An antibody approaching this site on bacterial 2-iminobutanoate/2-iminopropanoate deaminase faced a mixed chemical problem. Acidic and basic side chains lay among small nonpolar patches, spread over helices and a loop rich in glycine and proline. Covering such a surface displaces water, which is favorable at nonpolar groups but costly at charged ones unless they find new partners.

The target sequence was: MLYISGQLSRDPDTGRTAPGGARDHAVLALANMERVLCEAGLSKADVVQCRIYISDIDMWDEVNEAYSEFFTDHKPARCVVPCGKLHFGCLVEIEAVAEVPK

The starting antibody variable domains were: VH: QLQLQESGPGLVKPSETLTLTCTVSGGSINSSSSSWVWIRQPPGKGLEWIGHIFFNGITSYNPSLKSRVTVSVDTSKNQFSLKLNSVAATDTALYYCARSTSKYFGRAIDIWGQGTLVTVSS VL: QSALTQPASVSGSPGQSITISCTGTSSEFGKYSYVSWYQQHPGKAPELMIYKVNKRPSGVSDRFSGSKSGNTASLTISGLQAEDEADYYCSSSDLFFLQVFGGGTKLTVL

Modelled complex:
Amino acid sequence: MLYISGQLSRDPDTGRTAPGGARDHAVLALANMERVLCEAGLSKADVVQCRIYISDIDMWDEVNEAYSEFFTDHKPARCVVPCGKLHFGCLVEIEAVAEVPK
Amino acid sequence: QLQLQESGPGLVKPSETLTLTCTVSGGSINSSSSSWVWIRQPPGKGLEWIGHIFFNGITSYNPSLKSRVTVSVDTSKNQFSLKLNSVAATDTALYYCARSTSKYFGRAIDIWGQGTLVTVSS
Amino acid sequence: QSALTQPASVSGSPGQSITISCTGTSSEFGKYSYVSWYQQHPGKAPELMIYKVNKRPSGVSDRFSGSKSGNTASLTISGLQAEDEADYYCSSSDLFFLQVFGGGTKLTVL
Repeated sequence: MLYISGQLSRDPDTGRTAPGGARDHAVLALANMERVLCEAGLSKADVVQCRIYISDIDMWDEVNEAYSEFFTDHKPARCVVPCGKLHFGCLVEIEAVAEVPK
Repeated sequence: QLQLQESGPGLVKPSETLTLTCTVSGGSINSSSSSWVWIRQPPGKGLEWIGHIFFNGITSYNPSLKSRVTVSVDTSKNQFSLKLNSVAATDTALYYCARSTSKYFGRAIDIWGQGTLVTVSS
Repeated sequence: QSALTQPASVSGSPGQSITISCTGTSSEFGKYSYVSWYQQHPGKAPELMIYKVNKRPSGVSDRFSGSKSGNTASLTISGLQAEDEADYYCSSSDLFFLQVFGGGTKLTVL
């Protein structure tokens, strides 16, 4: 099993937080998660669990739209948790677990 | 149905400031998934991205134009605007306003105005 | 870095497939960048044909497909029709909202 640390809606290399709304934040957090998967030789099809932290419950629909577009065929076990302010002004953080084949 | 319409002068003298306004109808400019875009096309040439503004006031500009460009939003009028300072003949173009949305994963410009021709002439 | 590179023109006959290339630098096609394609008929505003490299918005024919390999993106039009005659632009945008267009390609259908 690969345990993926929470991926913020922020570029870890430059420190820039996504400049838009909750959907833009969700897209960036998902892109960061996918990059971690790729570096481990895995893909989004290997993800078995996601926990999605959002800074405000009113962002749920926008975040869910980005998530559902990302996970079209394979859908991991999921919860979306409103949690208050996230670090660096991020609106979204995603932690995940992926299955490592073999 | 969301629609965009450019308005402003068709003729501007060199060294002056070009101001264009885009009116948004059929939807709110204050949409958190949208950004509001200016693009131009010189006669017989290709598309050039000028810049955009997000619902929360964050802007990004084409580096080649950044020193002369300001994009702003007026949510009370459901409008956004382009200000281009110190214009020259090379700024003659068809100017489009447009909507970019994150509803297309990775963002895309899905709605365009009809364009308004601006000629810079002395 | 001011524009993505596209051929100035391509041509094809009805029923054929054609491909339009779009080449950028590694920075223009960076880790958070996504490619889109726009069709522009004469006198008309551009219309979105492809987003996120290879996705079609609702209402766009499946004759249009996109791909990307390395720093080159491609638009393929199969079953070419007279109405496909237009200018085509690629664009790269990143999640931090910097954007660049290609120089455009005129498609002629003979």

Residues were numbered sequentially along each chain, without an antibody numbering scheme. All structures and effects on binding were computed, and none was tested experimentally.

The first design combined light Y32N and light F97Y. Light Tyr32 had rested against target Asp11, Leu28 and Ala31 and hydrogen-bonded to target Asn32, while light Phe97 lay on target Pro19. Once these replacements were made, the predicted interaction was strengthened, and the design became the parent sequence. Light Asn32 only grazed target Ala31, but light Tyr97 hydrogen-bonded to target Asp24, and heavy Lys103 gained a salt bridge to target Glu65. The new polar pairings may have outweighed the lost packing, although this comparison could not separate the replacements.

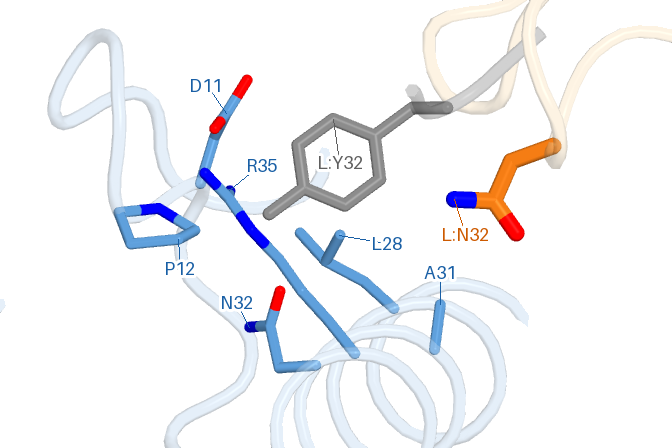
Light Y32N is shown with the old side chain in gray, the new one in orange, and target residues including Asp11, Leu28 and Ala31 in blue. In every panel, a dashed line is a polar contact in that particular model; the text counts only contacts that most of the models share.

Heavy K103I replaced the lysine that had just paired with target Glu65. The modeled interaction lost much of its strength against the parent sequence, which was retained. The variant could not be placed reliably on the target, so its contacts were unknown. A branched, nonpolar side chain may have suited this largely acidic neighborhood less well than a flexible, positive one.

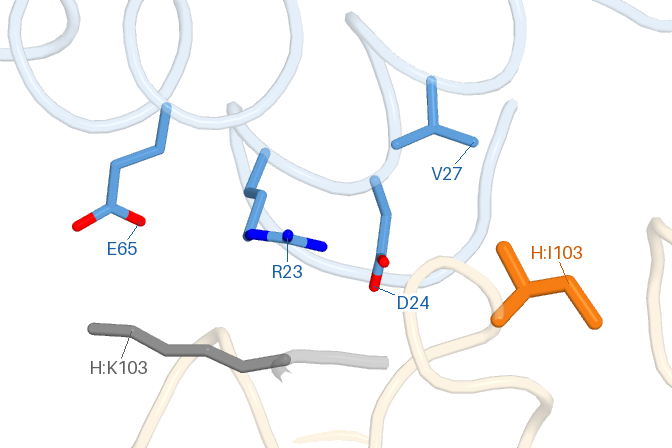
Heavy K103I is overlaid on the parent pose near target Arg23, Asp24 and Glu65.

The next design joined heavy N30S with light L98G. Heavy Asn30 had made no lasting contact, and light Leu98 had only brushed target Arg16. The interface was predicted to be better than that of the parent sequence, and both replacements were carried forward. Neither new residue engaged the target steadily, but the antibody shifted: heavy Ser102 settled against target Arg23, and heavy Phe105 against target Val27 and Glu69, while the heavy Lys103 salt bridge disappeared. The benefit was probably indirect and could not be assigned to either replacement.

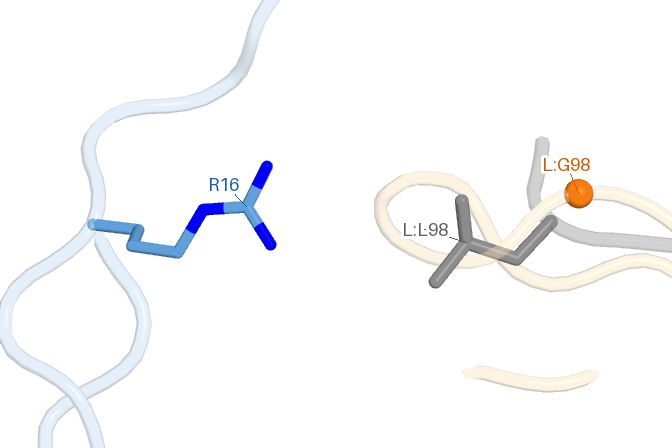
Light L98G is shown beside target Arg16.

Heavy R107Y and light K31E came together. Heavy Arg107 had formed a salt bridge with target Asp24, and light Lys31 had paired with target Asp11 and Asp13 while lying against target Arg35. In silico, affinity declined sharply relative to the parent sequence. Heavy Tyr107 still hydrogen-bonded to Asp24, but light Glu31 merely skimmed target Ala31 and Arg35. Losing positive partners for the target's aspartates was the likely cost.

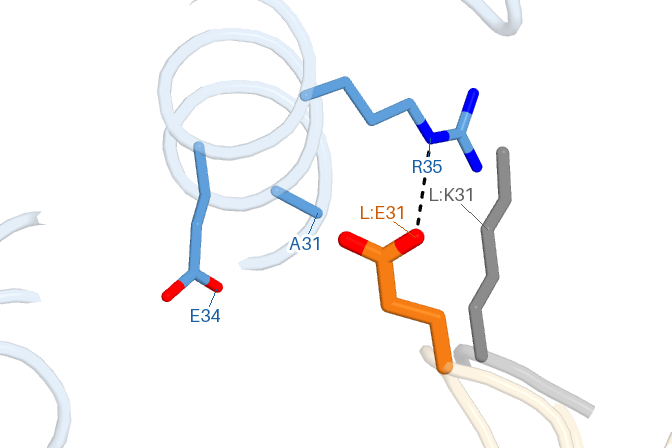
Light K31E is shown near target Ala31, Glu34 and Arg35, with the parent overlaid on the new pose.

Heavy K103D reversed the charge of a lysine that now made only glancing contact with target Arg23. The calculations indicated that this strongly disfavored complex formation. No dependable pose emerged, and the lysine's sparse contacts did not explain so large an effect. Taken with the isoleucine result, it suggested a role in longer-range attraction or in shaping the third heavy-chain binding loop.

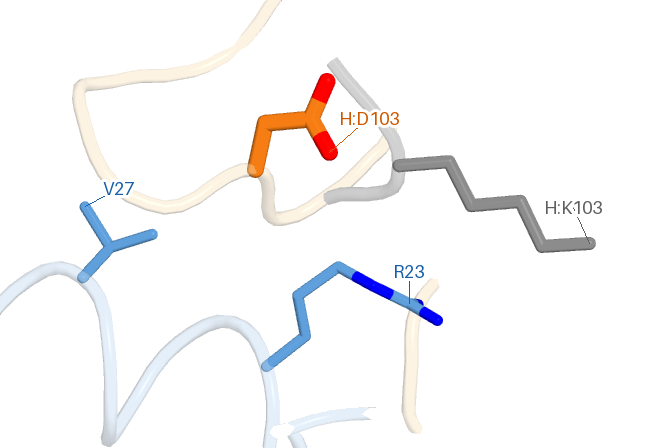
Heavy K103D is overlaid on the parent pose near target Arg23 and Val27.

Another design paired heavy F54S with heavy R107Y. Heavy Phe54 had covered target Pro19 and Gly20, and heavy Arg107 had paired with target Asp24. The predicted effect on binding was strongly negative. The bound arrangement was too uncertain to interpret. Proline and glycine offer a surface that an aromatic ring can approach closely, so losing that cover, the salt bridge or both could have been responsible.

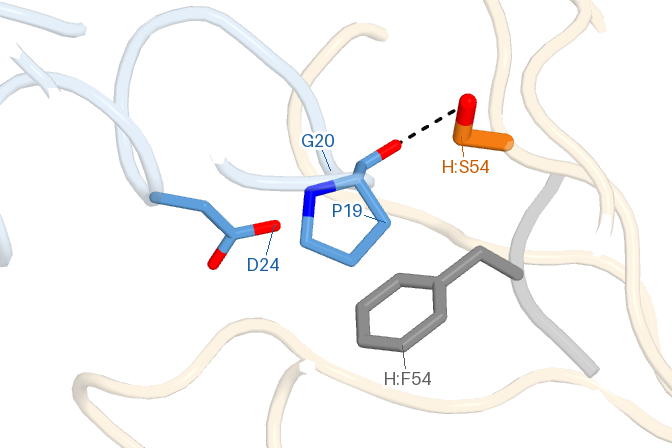
Heavy F54S is shown with target Pro19, Gly20 and Asp24.

Heavy S33Q and heavy S102Y each enlarged a serine. Heavy Ser33 had sat at the edge of target Arg23 and Glu62, while heavy Ser102 had lain against Arg23 and hydrogen-bonded to it. With these replacements, the modeled interaction was severely undermined. Heavy Tyr102 still contacted Arg23, but the antibody moved, breaking the light Lys31 salt bridge to target Asp13 and a hydrogen bond that light Asn32 had by then formed with target Asp11. Added bulk on the heavy chain may thus have disturbed the light chain's fit.

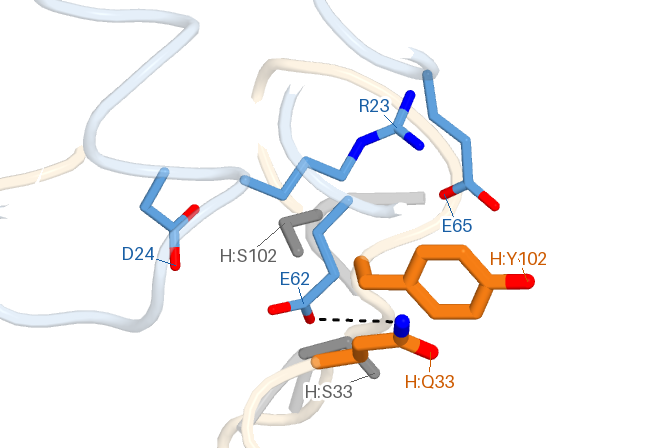
Heavy S102Y and S33Q are shown with target Arg23, Asp24, Glu62 and Glu65.

Heavy F105S removed a ring that had rested on target Val27, Glu69 and Phe70. The computed interaction kept roughly the strength of the parent sequence, and the replacement was not adopted. Heavy Ser105 hydrogen-bonded to Glu69, and light Lys31 no longer lay close to the like charge of target Arg35. These changes may have offset the lost packing, a reminder that a residue in broad contact can still be replaceable.

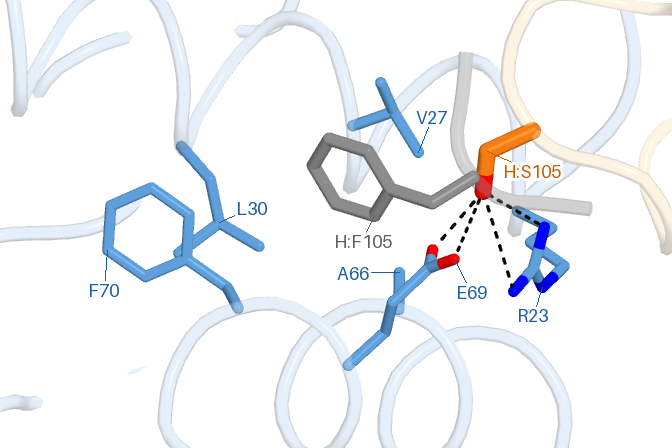
Heavy F105S is shown among target Val27, Leu30, Glu69 and Phe70.

Heavy S32K was then combined with light N32V. Heavy Ser32 had hydrogen-bonded to target Glu62, and light Asn32 to target Asp11. The predicted interface was worse than that of the parent sequence. Heavy Lys32 made no salt bridge, only brushing target Gly21 and Asp24, and light Val32 scarcely reached target Leu28 and Ala31. Trading well-placed hydrogen bonds for loose contacts probably accounted for the decline.

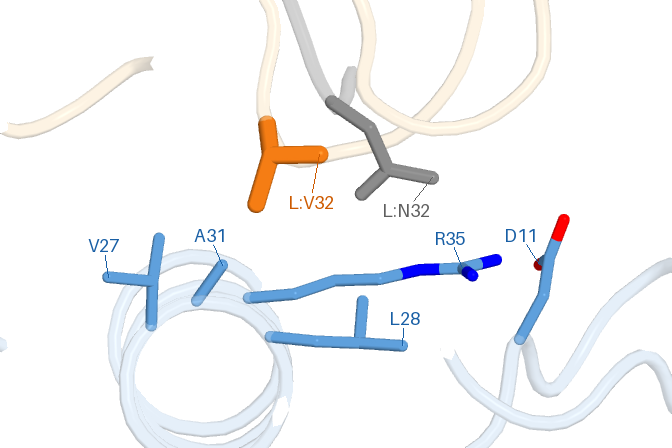
Light N32V is shown near target Asp11, Leu28 and Ala31.

Heavy R107G removed the side chain that had lain against target Asp24 and balanced its charge. In silico, affinity fell far below that of the parent sequence. Glycine made no persistent contact, and the rest of the interface kept its contacts. This single replacement pointed to the arginine's pairing with Asp24 as a major contribution, although glycine might also have loosened the loop.

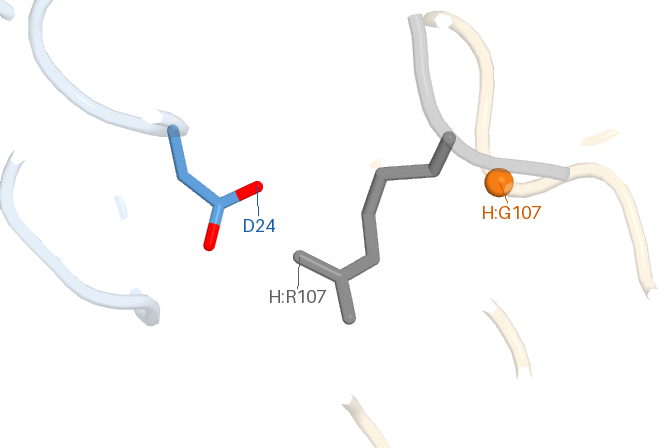
Heavy R107G is shown beside target Asp24.

A further design carried heavy F55R and light N32F. Heavy Phe55 had lain over target Gly20 and Gly21, and light Asn32 had bonded to target Asp11. According to the calculations, the pair disfavored complex formation. Heavy Arg55 found no stable partner, and neighboring heavy Asn56 lost its hydrogen bond to the backbone of target Pro19. Light Phe32 packed against target Asp11, Leu28, Ala31 and Asn32, much as the original tyrosine had, but this apparently did not repay the losses.

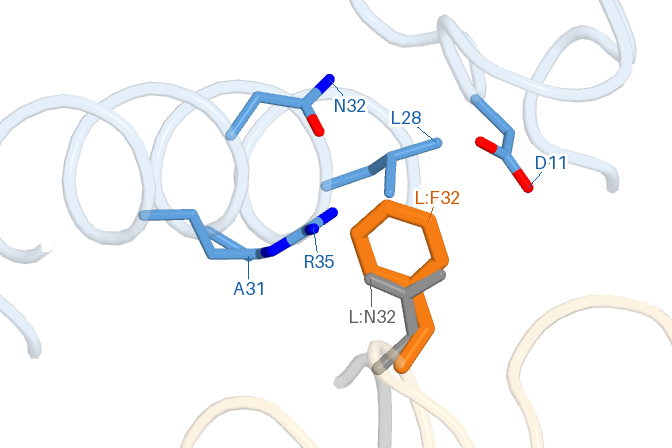
Light N32F is shown with target Asp11, Leu28, Ala31 and Asn32.

Heavy K103I returned alongside heavy F105Y. The lysine had lightly touched target Arg23, and the phenylalanine had covered target Val27, Glu69 and Phe70. The expected effect on binding was large and negative. Again, no trustworthy placement was found. Because K103I alone had behaved similarly in an earlier parent, it was a plausible cause, and little could be learned about the tyrosine.

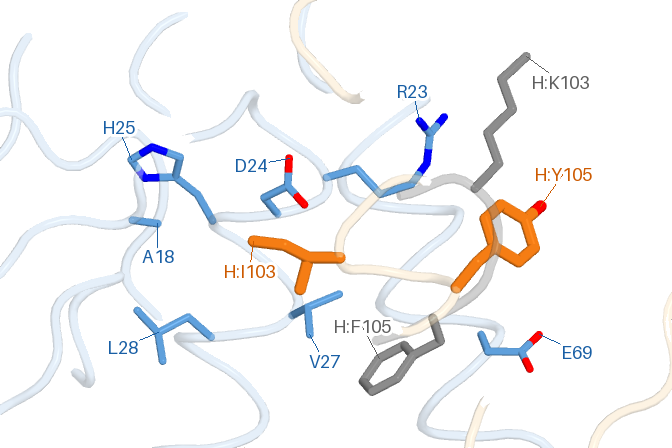
Heavy F105Y and K103I are overlaid on the parent pose near target Arg23, Asp24, Val27 and Glu69.

Light N32Q added a methylene group to the side chain that had hydrogen-bonded to target Asp11. Once it was made, the predicted interaction was weakened. Light Gln32 leaned on target Leu28 instead, while light Lys31 lost target Asp13 and heavy Ser32 lost target Glu62. Since asparagine and glutamine carry the same amide group, reach and geometry probably made the difference.

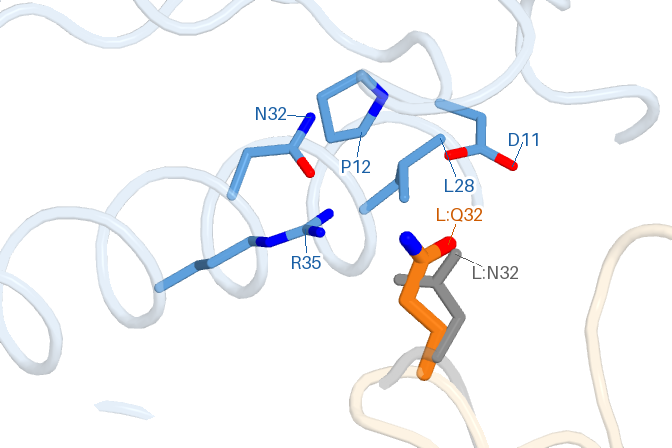
Light N32Q is shown near target Asp11, Leu28 and Arg35.

Heavy S33N changed a serine in marginal contact with target Arg23 and Glu62. The modeled interaction gained strength over the parent sequence, and this design became the new parent. Heavy Asn33 touched the same residues just as lightly, so its own contacts did not explain the gain. Elsewhere, heavy Phe105 reached target Leu30 and light Lys31 gained a backbone hydrogen bond with target Arg35, suggesting a subtle adjustment of the overall fit.

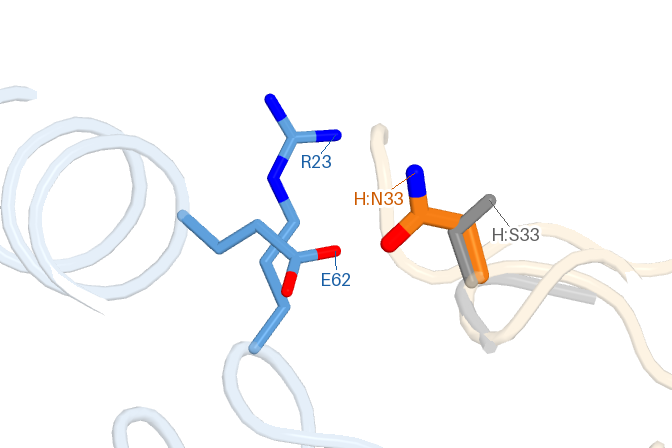
Heavy S33N is shown with target Arg23 and Glu62.

Heavy S102E was paired with light K31N. Heavy Ser102 had rested against target Arg23, and light Lys31 had engaged target Asp11, Asp13 and Arg35. The interface was predicted to be far worse than that of the parent sequence. Heavy Glu102 contacted target Arg23 and Val27 but brought its negative charge close to target Asp24, while light Asn31 only grazed Arg35. New repulsion and lost salt bridges could both have contributed.

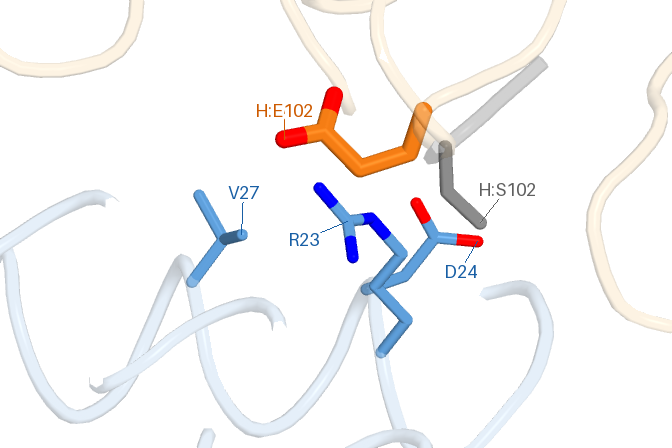
Heavy S102E is shown with target Arg23, Asp24 and Val27.

Light Y97F restored the starting residue at a position where tyrosine now only skirted target Thr14 and Arg16. In silico, affinity declined relative to the parent sequence. Light Phe97 still brushed Arg16, but light Leu95 lost its packing against target Leu28, as did heavy Phe105 against target Leu30. The hydroxyl therefore seemed useful even without its earlier bond to target Asp24, perhaps by helping to position the loops.

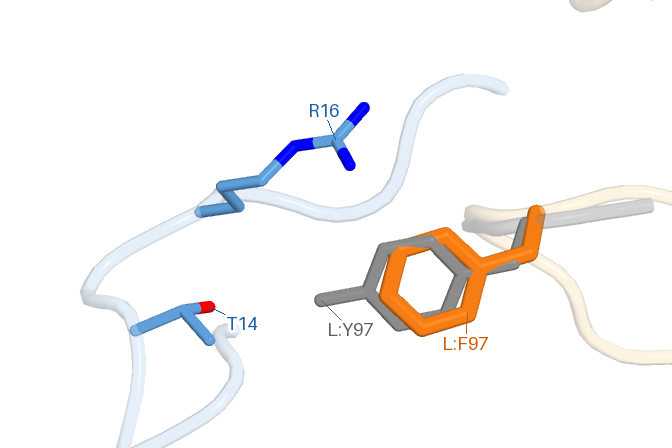
Light Y97F is shown beside target Thr14 and Arg16.

Heavy F105Y was also tried with heavy R107E. Heavy Phe105 had spanned target Val27, Leu30, Ala66, Glu69 and Phe70, and heavy Arg107 had remained paired with target Asp24. The calculations indicated that these replacements greatly disfavored complex formation. Heavy Tyr105 retained only Val27, and heavy Glu107 faced Asp24 with a like charge. The charge reversal was a likely cause, consistent with every other design that removed this arginine, though the tyrosine may have added to the loss.

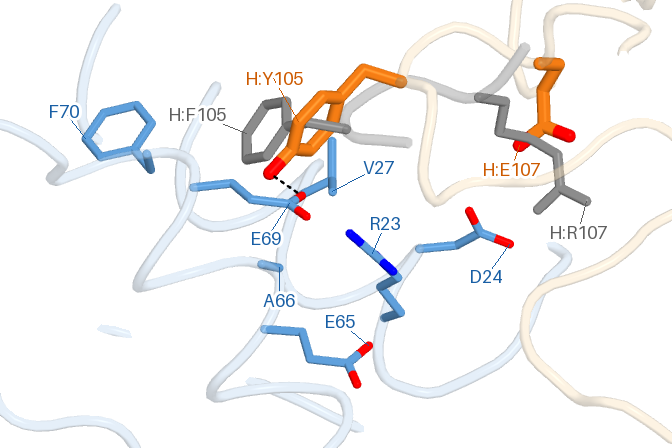
Heavy F105Y and R107E are shown with target Asp24, Val27, Glu69 and Phe70.

The best design overall carried heavy N30S and S33N with light Y32N, F97Y and L98G. Its interface was modeled with confidence, and its predicted binding was far better than that of the starting antibody.

Its sequence was: VH: QLQLQESGPGLVKPSETLTLTCTVSGGSISSSNSSWVWIRQPPGKGLEWIGHIFFNGITSYNPSLKSRVTVSVDTSKNQFSLKLNSVAATDTALYYCARSTSKYFGRAIDIWGQGTLVTVSS VL: QSALTQPASVSGSPGQSITISCTGTSSEFGKNSYVSWYQQHPGKAPELMIYKVNKRPSGVSDRFSGSKSGNTASLTISGLQAEDEADYYCSSSDLFYGQVFGGGTKLTVL

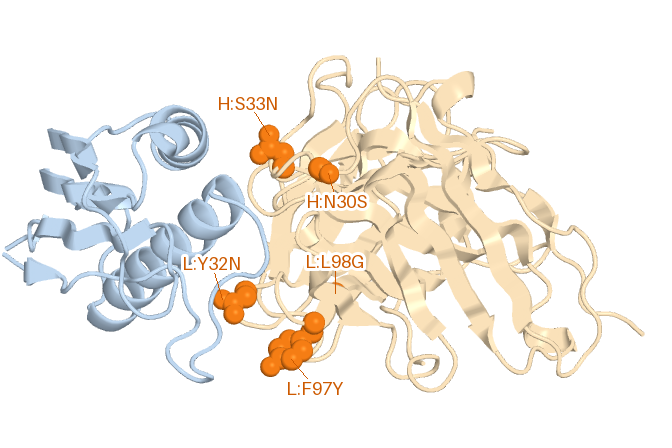
The whole final complex is shown with the target in pale blue, the antibody in pale orange, and side chains that differ from the start as orange spheres.

Taken together, the predictions favored positive side chains facing the target's aspartates. The clearest case was heavy Arg107 against target Asp24. Light Lys31 against target Asp11 and Asp13 fitted the same pattern, although it was only replaced in combination. Lysine was also strongly preferred to isoleucine or aspartate at heavy position 103, despite its modest contacts.

Around these charges, the models favored short polar side chains, with light Asn32 bonding to target Asp11 and Arg35 and heavy Ser32 to target Glu62. Heavy Asn33 and light Tyr97 appeared to help indirectly. Aromatic cover of target Pro19 to Gly21 by heavy Phe54 and Phe55 seemed worth keeping, though here, as for heavy Ser32, the evidence came from paired replacements. Light Leu95 and Phe96 added nonpolar packing on that loop and target Leu28 but were never varied, whereas heavy position 105 tolerated serine in place of its ring. The predictions argued against removing the positive anchors, placing acidic groups near target Asp24, enlarging heavy positions 33 and 102 together, or making light position 32 longer or nonpolar.